# Fitting a minibinder to a thioredoxin family protein

The starting design is an 86-residue minibinder that lays its β-strands across the helices and loops of a thioredoxin family protein from Alphaproteobacteria.

The target: MQRRLFLATMAAVPFVIQFATTGAIAAERRTFDAVSFKTAQERGARILVDISATWCPTCMVQKLIIDSFAEQPANSDLVIFAVDFDSQKPVVRQFGAQSQSTLIAFRGKTETGRSVGDTNPGSIASLVQSTVTK

The starting binder: QSINYNVVGFWNELKGKWQLFAIAKRDGIKISMEAEFDPKTGTLTVKKVSSSATEKERENMIEAMRMAVKENPNAKVYIATYRLQQ

Structure prediction before any mutation:
Amino acid sequence: MQRRLFLATMAAVPFVIQFATTGAIAAERRTFDAVSFKTAQERGARILVDISATWCPTCMVQKLIIDSFAEQPANSDLVIFAVDFDSQKPVVRQFGAQSQSTLIAFRGKTETGRSVGDTNPGSIASLVQSTVTK
Amino acid sequence: QSINYNVVGFWNELKGKWQLFAIAKRDGIKISMEAEFDPKTGTLTVKKVSSSATEKERENMIEAMRMAVKENPNAKVYIATYRLQQ
């Protein structure tokens, strides 16, 4: 029996109690593709582009930090696009990136910041926060 | 024969757990594991593992992660390399 099965309903509609207790609400991480990225930009989404390589300790630290922020409810609307530095060279060039461990933040179509090689949780949090509409 | 296992860790204060990532390369093949470690229970929970990893390689990644946690109990971010026998 789910203790969290409560819905706010409008008076004109039959009440339906259906609620699944889930784990944490999390931001979506997905492999970069141009159509999905363009769609996210067109809808004004909060976007983080994560350009990484498989053999990259800095990239691994960045991913752990980003994923911890992605699990926070305040960031559930963040969309994370994973770009593989080695197998997606045209995409890396499209973003004007020159190395793995590059993080690029967007608010819709507007780039709001980027960093290379940053492993500081505070500065990565600031980059993620830059995607919030003011 | 031994290979290097790179381990990174991040202390997630909100969850009270270590977030861990291990990676190694064997003859051009990448293997990796993601896990959480709960210091209150001593439990290491594997979240993801490369399908190409052998049973011994899975055991080695877990061992490397446990060593990393033991060696760095107060760090917020940790990077280390462990050379373990195949």
């Amino acid at each position: 029996m789910q203790r969290r099965l409560f819905l706010a309903t409008m008076a004109a509609v039959p009440f339906v109690i259906q609620f699944a207790t889930t784990g944490a609400i999390a931001a979506e991480r997905r492999t970069f593709d141009a159509v999905s990225f363009k769609t996210a930009q067109e809808r004004g989404a909060r976007i983080l582009v994560d350009i990484s390589a498989t053999w990259c300790p800095t990239c691994m630290v960045q991913k752990l930090i980003i994923d911890s922020f992605a699990e926070q409810p305040a960031n559930s609307d963040l969309v994370i696009f994973a770009v593989d530095f080695d197998s997606q060279k045209p995409v890396v060039r499209q973003f004007g990136a020159q190395s793995q461990s590059t993080l690029i933040a967007f608010r819709g179509k507007t780039e709001t910041g980027r960093s290379v090689g940053d492993t500081n949780p505070g500065s990565i949090a600031s980059l993620v926060q830059s995607t919030v509409t003011k | 024969q031994s290979i290097n296992y790179n381990v990174v860790g991040f202390w997630n204060e909100l969850k009270g757990k270590w977030q861990l990532f291990a990676i190694a390369k064997r003859d051009g093949i990448k293997i990796s594991m993601e896990a959480e470690f709960d210091p209150k229970t001593g439990t290491l929970t594997v979240k993801k593992v490369s399908s190409s990893a052998t049973e011994k390689e899975r055991e080695n990644m877990i061992e490397a992660m446990r060593m990393a946690v033991k060696e760095n109990p107060n760090a917020k971010v940790y990077i280390a390399t462990y050379r373990l026998q195949q």

The structures and binding effects described here may be plausible, but all are computed rather than measured.

On the binder's first strand, Val8 rests against the target's Met60 and Val61, and Phe10 against its Leu64, Ile65, Ser68 and Pro121. Binder residues Phe21, Val77 and Ile79 extend this largely hydrophobic contact. At one end, the binder's Asn6, Ile23, Lys25 and Lys30 gather around the target loop carrying Thr54 and Trp55. At the other, binder Lys15 forms a salt bridge with target Glu71.

Each trial edits the parent sequence, meaning the best design so far, and only improvements carry forward.

## The strands facing the target's Trp55 and Met60

V8L/I23V/E34D lengthens Val8, which sits on target Met60 and Val61, trims Ile23, which meets target Thr54, Trp55 and Met60, and shortens Glu34, which grazes target Lys63. Is this variant a tighter or a looser binder? Looser, by prediction, with no reliable placement on the target. Leucine may crowd the interface, but the three edits cannot be judged separately.

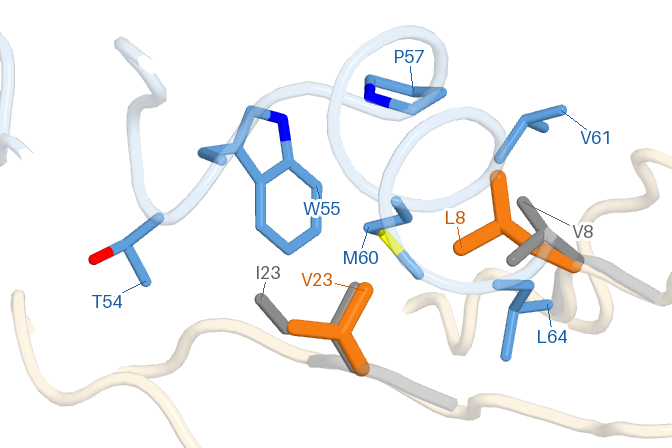
V8L/I23V on the earlier pose near target Trp55, Met60 and Val61, with old side chains gray, new ones orange and target residues blue. The close-ups each come from a single predicted structure, whose polar contacts are dashed; the text follows the consensus of the predictions, so the two can differ.

A24G removes a second-strand methyl group from a residue that only brushes target Trp55. Which bin does it belong in: stronger, weaker or no change? No change is predicted. The binder shifts, but Gly24 remains just as marginal to the interface.

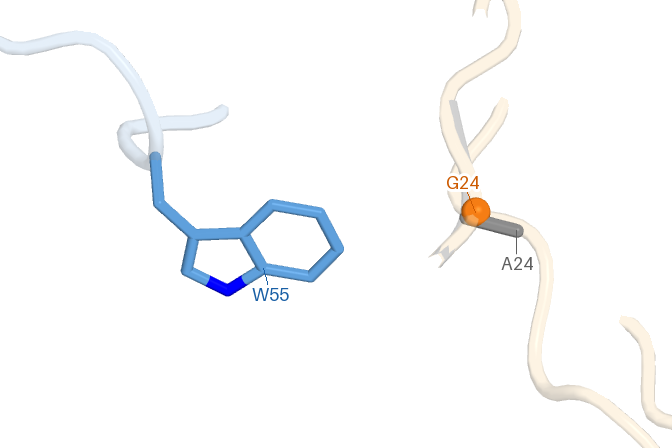
A24G beside target Trp55, with the old binder laid onto the new pose.

E34W puts a large aromatic ring on the third strand, where glutamate skims target Lys63. True or false: this strengthens binding? False; predicted binding weakens. No dependable pose emerges, so we can only guess that the bulk fits poorly or that a negative charge near the lysine is useful.

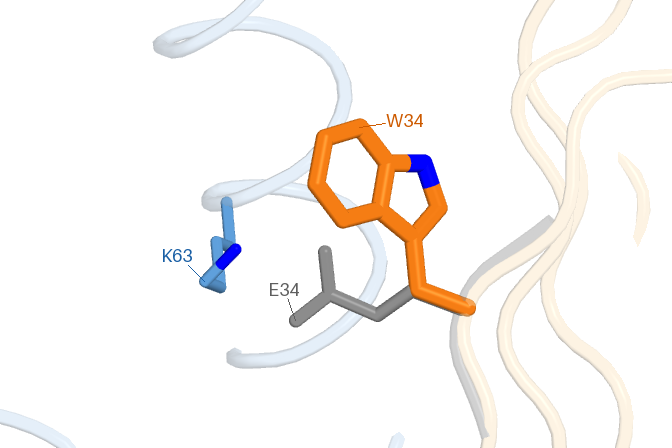
E34W laid onto the earlier pose, next to target Lys63.

V8S/N12D/E34L replaces the valine on target Met60 and Val61 and two peripheral residues: Asn12, near target Ser68 and Glu71, and Glu34, near target Lys63. Would the complex be more or less stable? About equally stable, as modelled. In a shifted pose, Ser8 keeps only target Met60, Asp12 hydrogen-bonds to target Ser68, and Leu34 brushes target Leu64. Gains and losses may cancel.

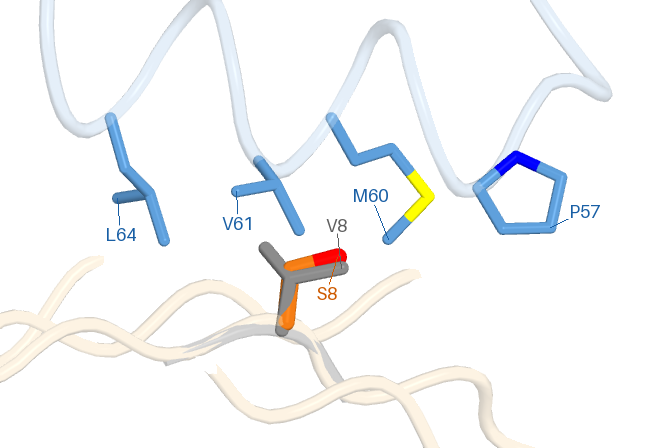
V8S near target Met60 and Val61, with the old binder laid onto the new pose.

I79L moves the branch point of a fifth-strand side chain that leans on target Val61. Does binding rise? No, it is predicted to fall, and the binder's placement becomes uncertain. The two residues are the same size, so shape probably matters: isoleucine branches next to the backbone, which generally suits a strand.

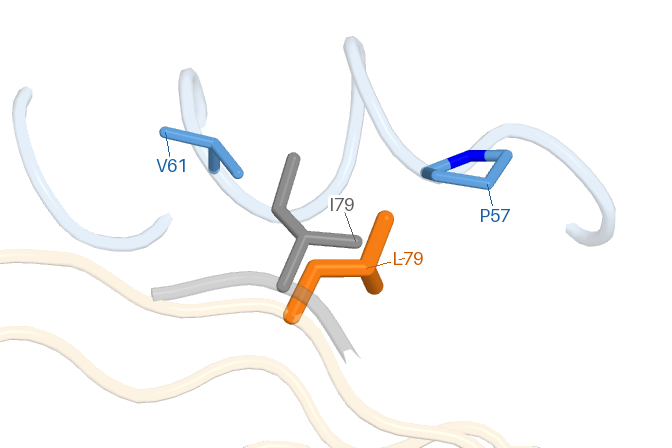
I79L beside target Pro57 and Val61.

V8A cuts the valine against target Met60 and Val61 back to a methyl group. Is the binder tighter or looser? Far tighter, by prediction, and V8A enters the parent sequence. Ala8 retains both partners, while binder Asn6 gains contact with target Met60. A smaller side chain that is still nonpolar probably lets the strand settle more snugly against the helix.

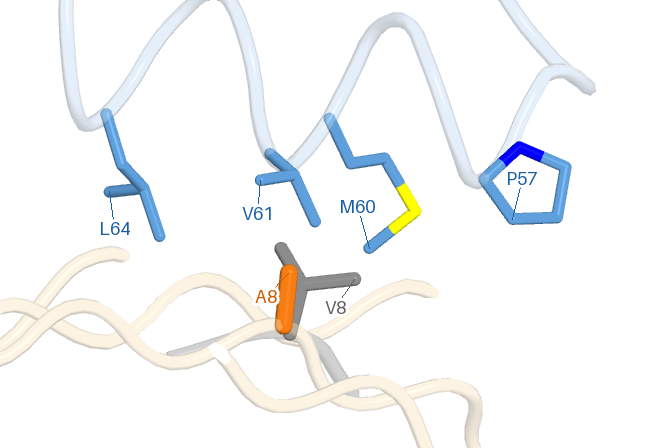
V8A among target Pro57, Met60, Val61 and Leu64.

## Along the target helix, from Met60 toward Gln72

L14F puts an aromatic ring in a binder loop where leucine rests on target Gln72. Stronger binder, weaker binder or no change? The prediction is no change. Phe14 makes only glancing contact with that glutamine, suggesting that close packing at this edge matters little.

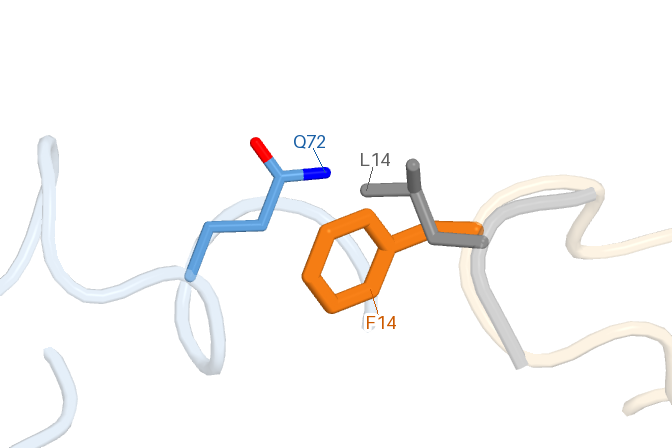
L14F next to target Gln72.

F10I removes the ring that spans target Leu64, Ile65, Ser68 and Pro121. True or false: binding strengthens? False; predicted binding is far weaker, and no convincing pose remains. Isoleucine is hydrophobic too, but it probably lacks the reach and broad face needed to cover this patch.

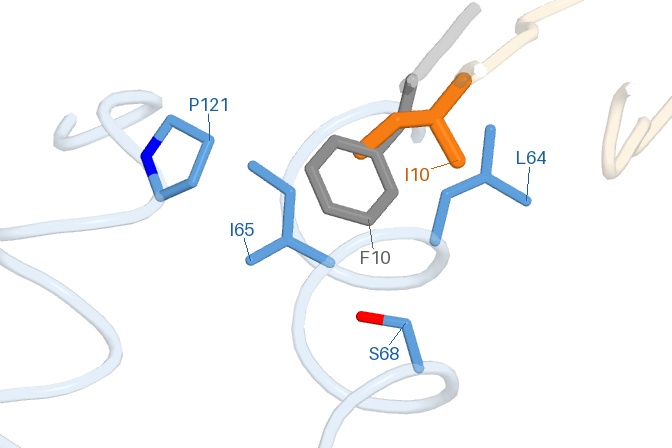
F10I among target Leu64, Ile65, Ser68 and Pro121.

L20V shortens a second-strand residue that hardly reaches target Leu64. Would the complex be more or less stable? Less stable, in the model. Val20 has the same faint contact, but the pose moves. The effect may travel through the binder's own packing, since the direct contact does not explain it.

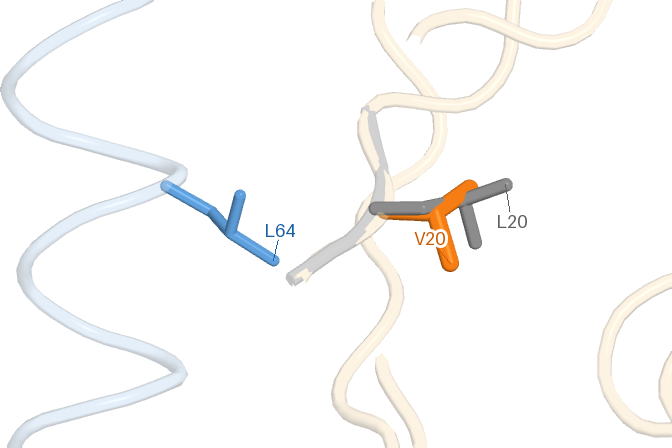
L20V near target Leu64, with the old binder laid onto the new pose.

V7Y enlarges a first-strand residue in passing contact with target Met60. Does binding rise? No, computed binding falls. Tyr7 still only grazes the methionine, the binder shifts, and its Val77 loses contact with target Pro121. Making room for the ring may disturb how the sheet sits.

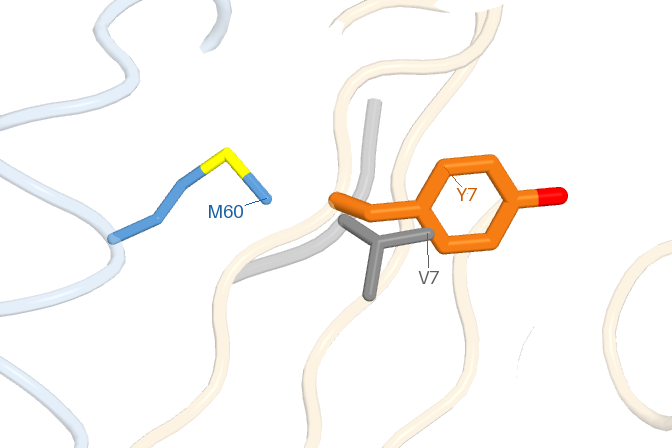
V7Y near target Met60, with the old binder laid onto the new pose.

A8K puts a long, charged side chain where alanine meets target Met60 and Val61. Tighter or looser than the parent sequence? Far looser, by prediction, with no trustworthy pose. Lysine probably brings both excess bulk and an unpaired charge into a close, nonpolar space, consistent with alanine's advantage over valine.

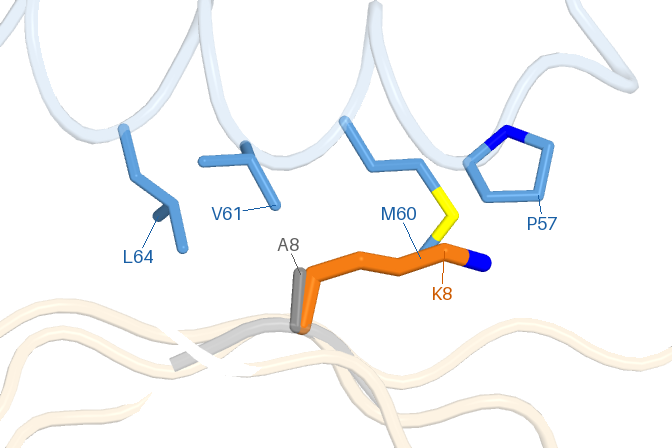
A8K laid onto the earlier pose, among target Pro57, Met60, Val61 and Leu64.

## The binder's second strand and its neighbors

Q19V makes a polar residue at the fringe of target Leu64 hydrophobic. Does it sort as stronger, weaker or unchanged? Much weaker, the prediction says, even though Val19 now sits against that leucine. The contacts do not explain the loss, a reminder that added hydrophobic contact does not guarantee a better design.

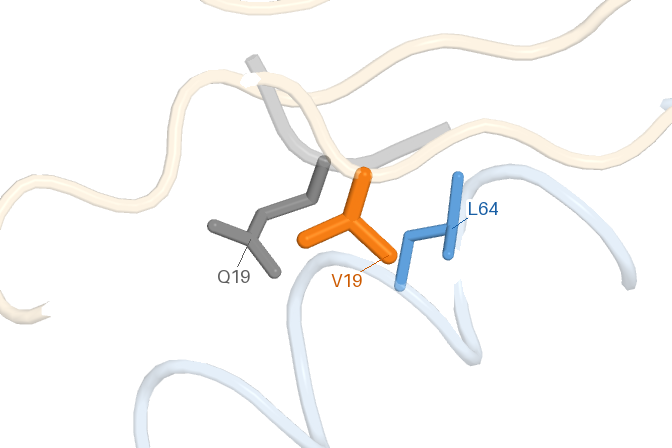
Q19V beside target Leu64.

A24G returns, again at the edge of target Trp55, now in a parent sequence carrying Ala8. True or false: it strengthens binding? True, predicted binding improves, and the edit is kept. Gly24 still only brushes the tryptophan, but binder Phe21 gains contact with target Lys63. Glycine may let the strand adjust in a way that pays off only once position 8 is smaller.

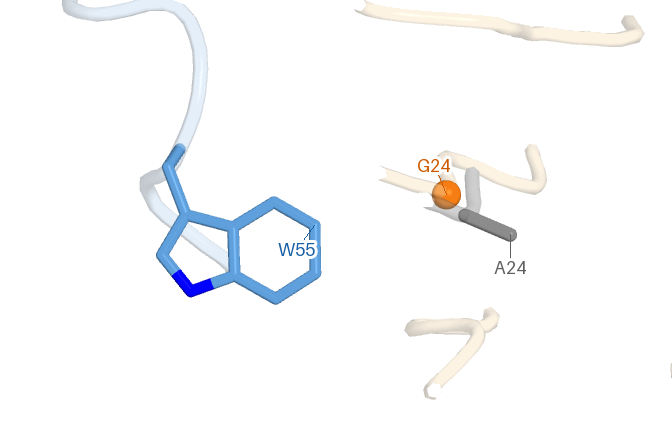
A24G next to target Trp55.

F21L exchanges the ring lying across target Met60, Lys63 and Leu64 for a smaller hydrophobic side chain. Would the complex be more or less stable? More stable, as computed, so F21L joins the parent sequence. Leu21 holds target Met60 and Leu64 but releases Lys63. Elsewhere, binder Phe37 and Thr43 meet target Phe15 and Gln18, and binder Gly42 forms a backbone hydrogen bond with target Val16. Leucine may fit the helix better, though these distant contacts could also contribute.

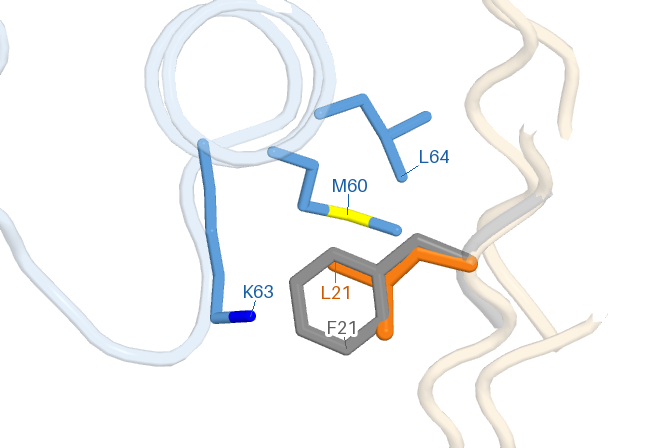
F21L near target Met60, Lys63 and Leu64, with the old binder laid onto the new pose.

I23K introduces a charge where isoleucine lies against target Trp55 and Met60. Does binding rise? No, it is predicted to stay flat, and the edit is set aside. Lys23 keeps target Met60 and hydrogen-bonds to the backbone of target Thr54, but gives up the tryptophan, in what may be an even trade.

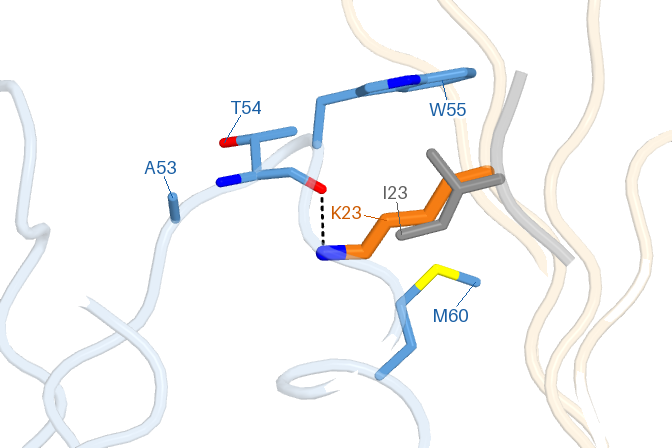
I23K among target Ala53, Thr54, Trp55 and Met60.

## The margins, near the target's Phe15 and Thr54

Q19Y/L20W/L44T enlarges two residues that skim target Leu64. It also replaces the fourth strand's Leu44, which contacts target Phe15 and makes backbone hydrogen bonds with target Val16 and Gln18. Is the variant tighter or looser? Looser, by prediction. Tyr19 reaches target Ser68 and hydrogen-bonds to target Glu71, while Trp20 stays peripheral. The pose shifts, Thr44 has no lasting partner, and neighboring binder residues lose contacts with target Val16 and Gln18. Those losses may outweigh the tyrosine's gains, but no single edit can be blamed.

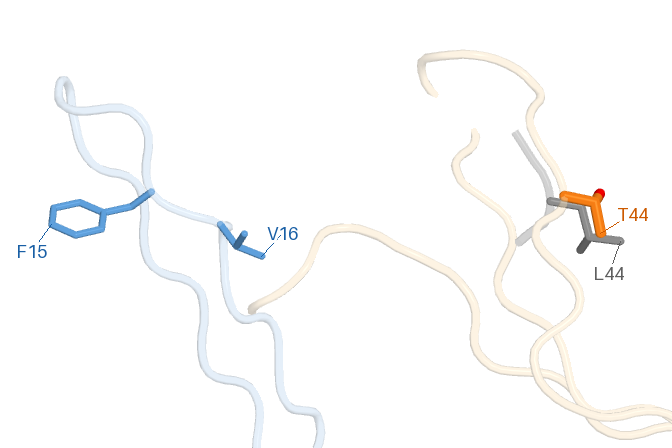
L44T beside target Phe15 and Val16.

I23K/K30E/Y78I changes the isoleucine on target Trp55 and Met60, reverses the charge of a third-strand lysine against target Thr54, and replaces a fifth-strand tyrosine that grazes target Val61. Stronger, weaker or no change? Stronger, the model predicts, and all three edits are kept.

Lys23 hydrogen-bonds to the backbone of target Thr54, this time retaining both Trp55 and Met60. Glu30 also hydrogen-bonds to that threonine, while Ile78 remains marginal. Binder Phe37 leaves target Phe15, and two like-charge pairings disappear: binder Glu34 with target Asp67, and binder Glu36 with target Glu71. Added hydrogen bonding and reduced repulsion could explain the gain. Since I23K alone is neutral, at least one of its companions appears necessary.

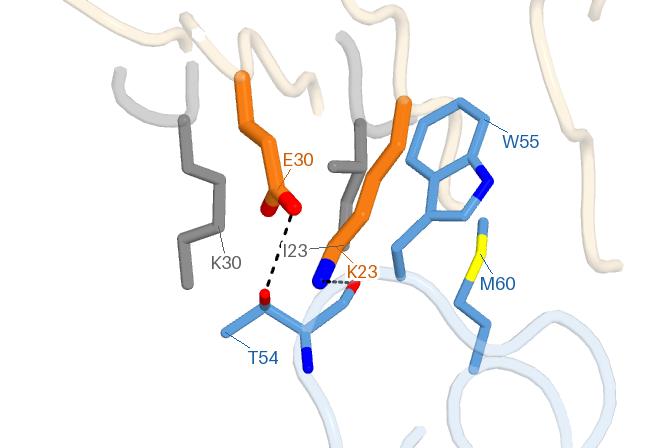
I23K/K30E near target Thr54, Trp55 and Met60.

## The interface as a whole

The best design overall carries V8A/F21L/I23K/A24G/K30E/Y78I. It is predicted to bind far better than the start, with a confidently modelled interface.

Its sequence: QSINYNVAGFWNELKGKWQLLAKGKRDGIEISMEAEFDPKTGTLTVKKVSSSATEKERENMIEAMRMAVKENPNAKVIIATYRLQQ

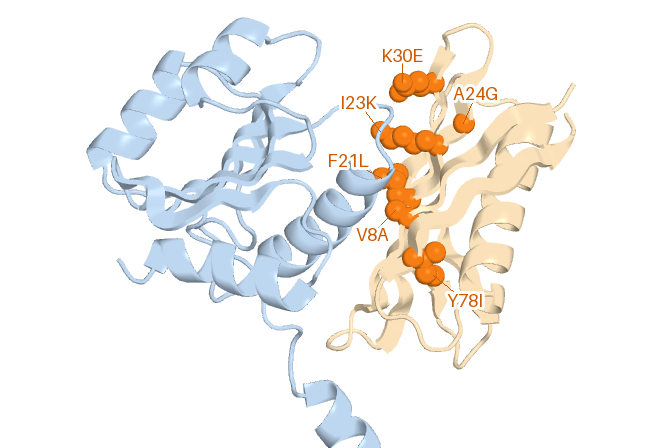
The final complex, with the target pale blue, the binder pale orange and side chains that differ from the start as orange spheres.

The predictions favor a binder that closely covers the target's hydrophobic surface around Met60, Val61 and Leu64. That means a small, nonpolar alanine at binder position 8, a broad phenylalanine at 10, leucine in preference to phenylalanine at 21, and isoleucine in preference to leucine at 79. Binder Val77 completes the patch, and glycine at 24 helps once Ala8 is present.

Around that center, the favored design uses polar side chains. Its Lys23 and Glu30 hydrogen-bond to target Thr54, its Asn6 and Lys25 lie against target Trp55, and its Lys15 and Glu34 form salt bridges with target Glu71 and Lys63. Contacts around target Phe15 are absent from the final interface and appear dispensable.

Above all, the predictions argue against a long, charged residue at binder position 8, loss of the ring at 10, and valine at 19. They also disfavor tyrosine at 7, valine at 20 and tryptophan at 34, so even positions that scarcely meet the target need care.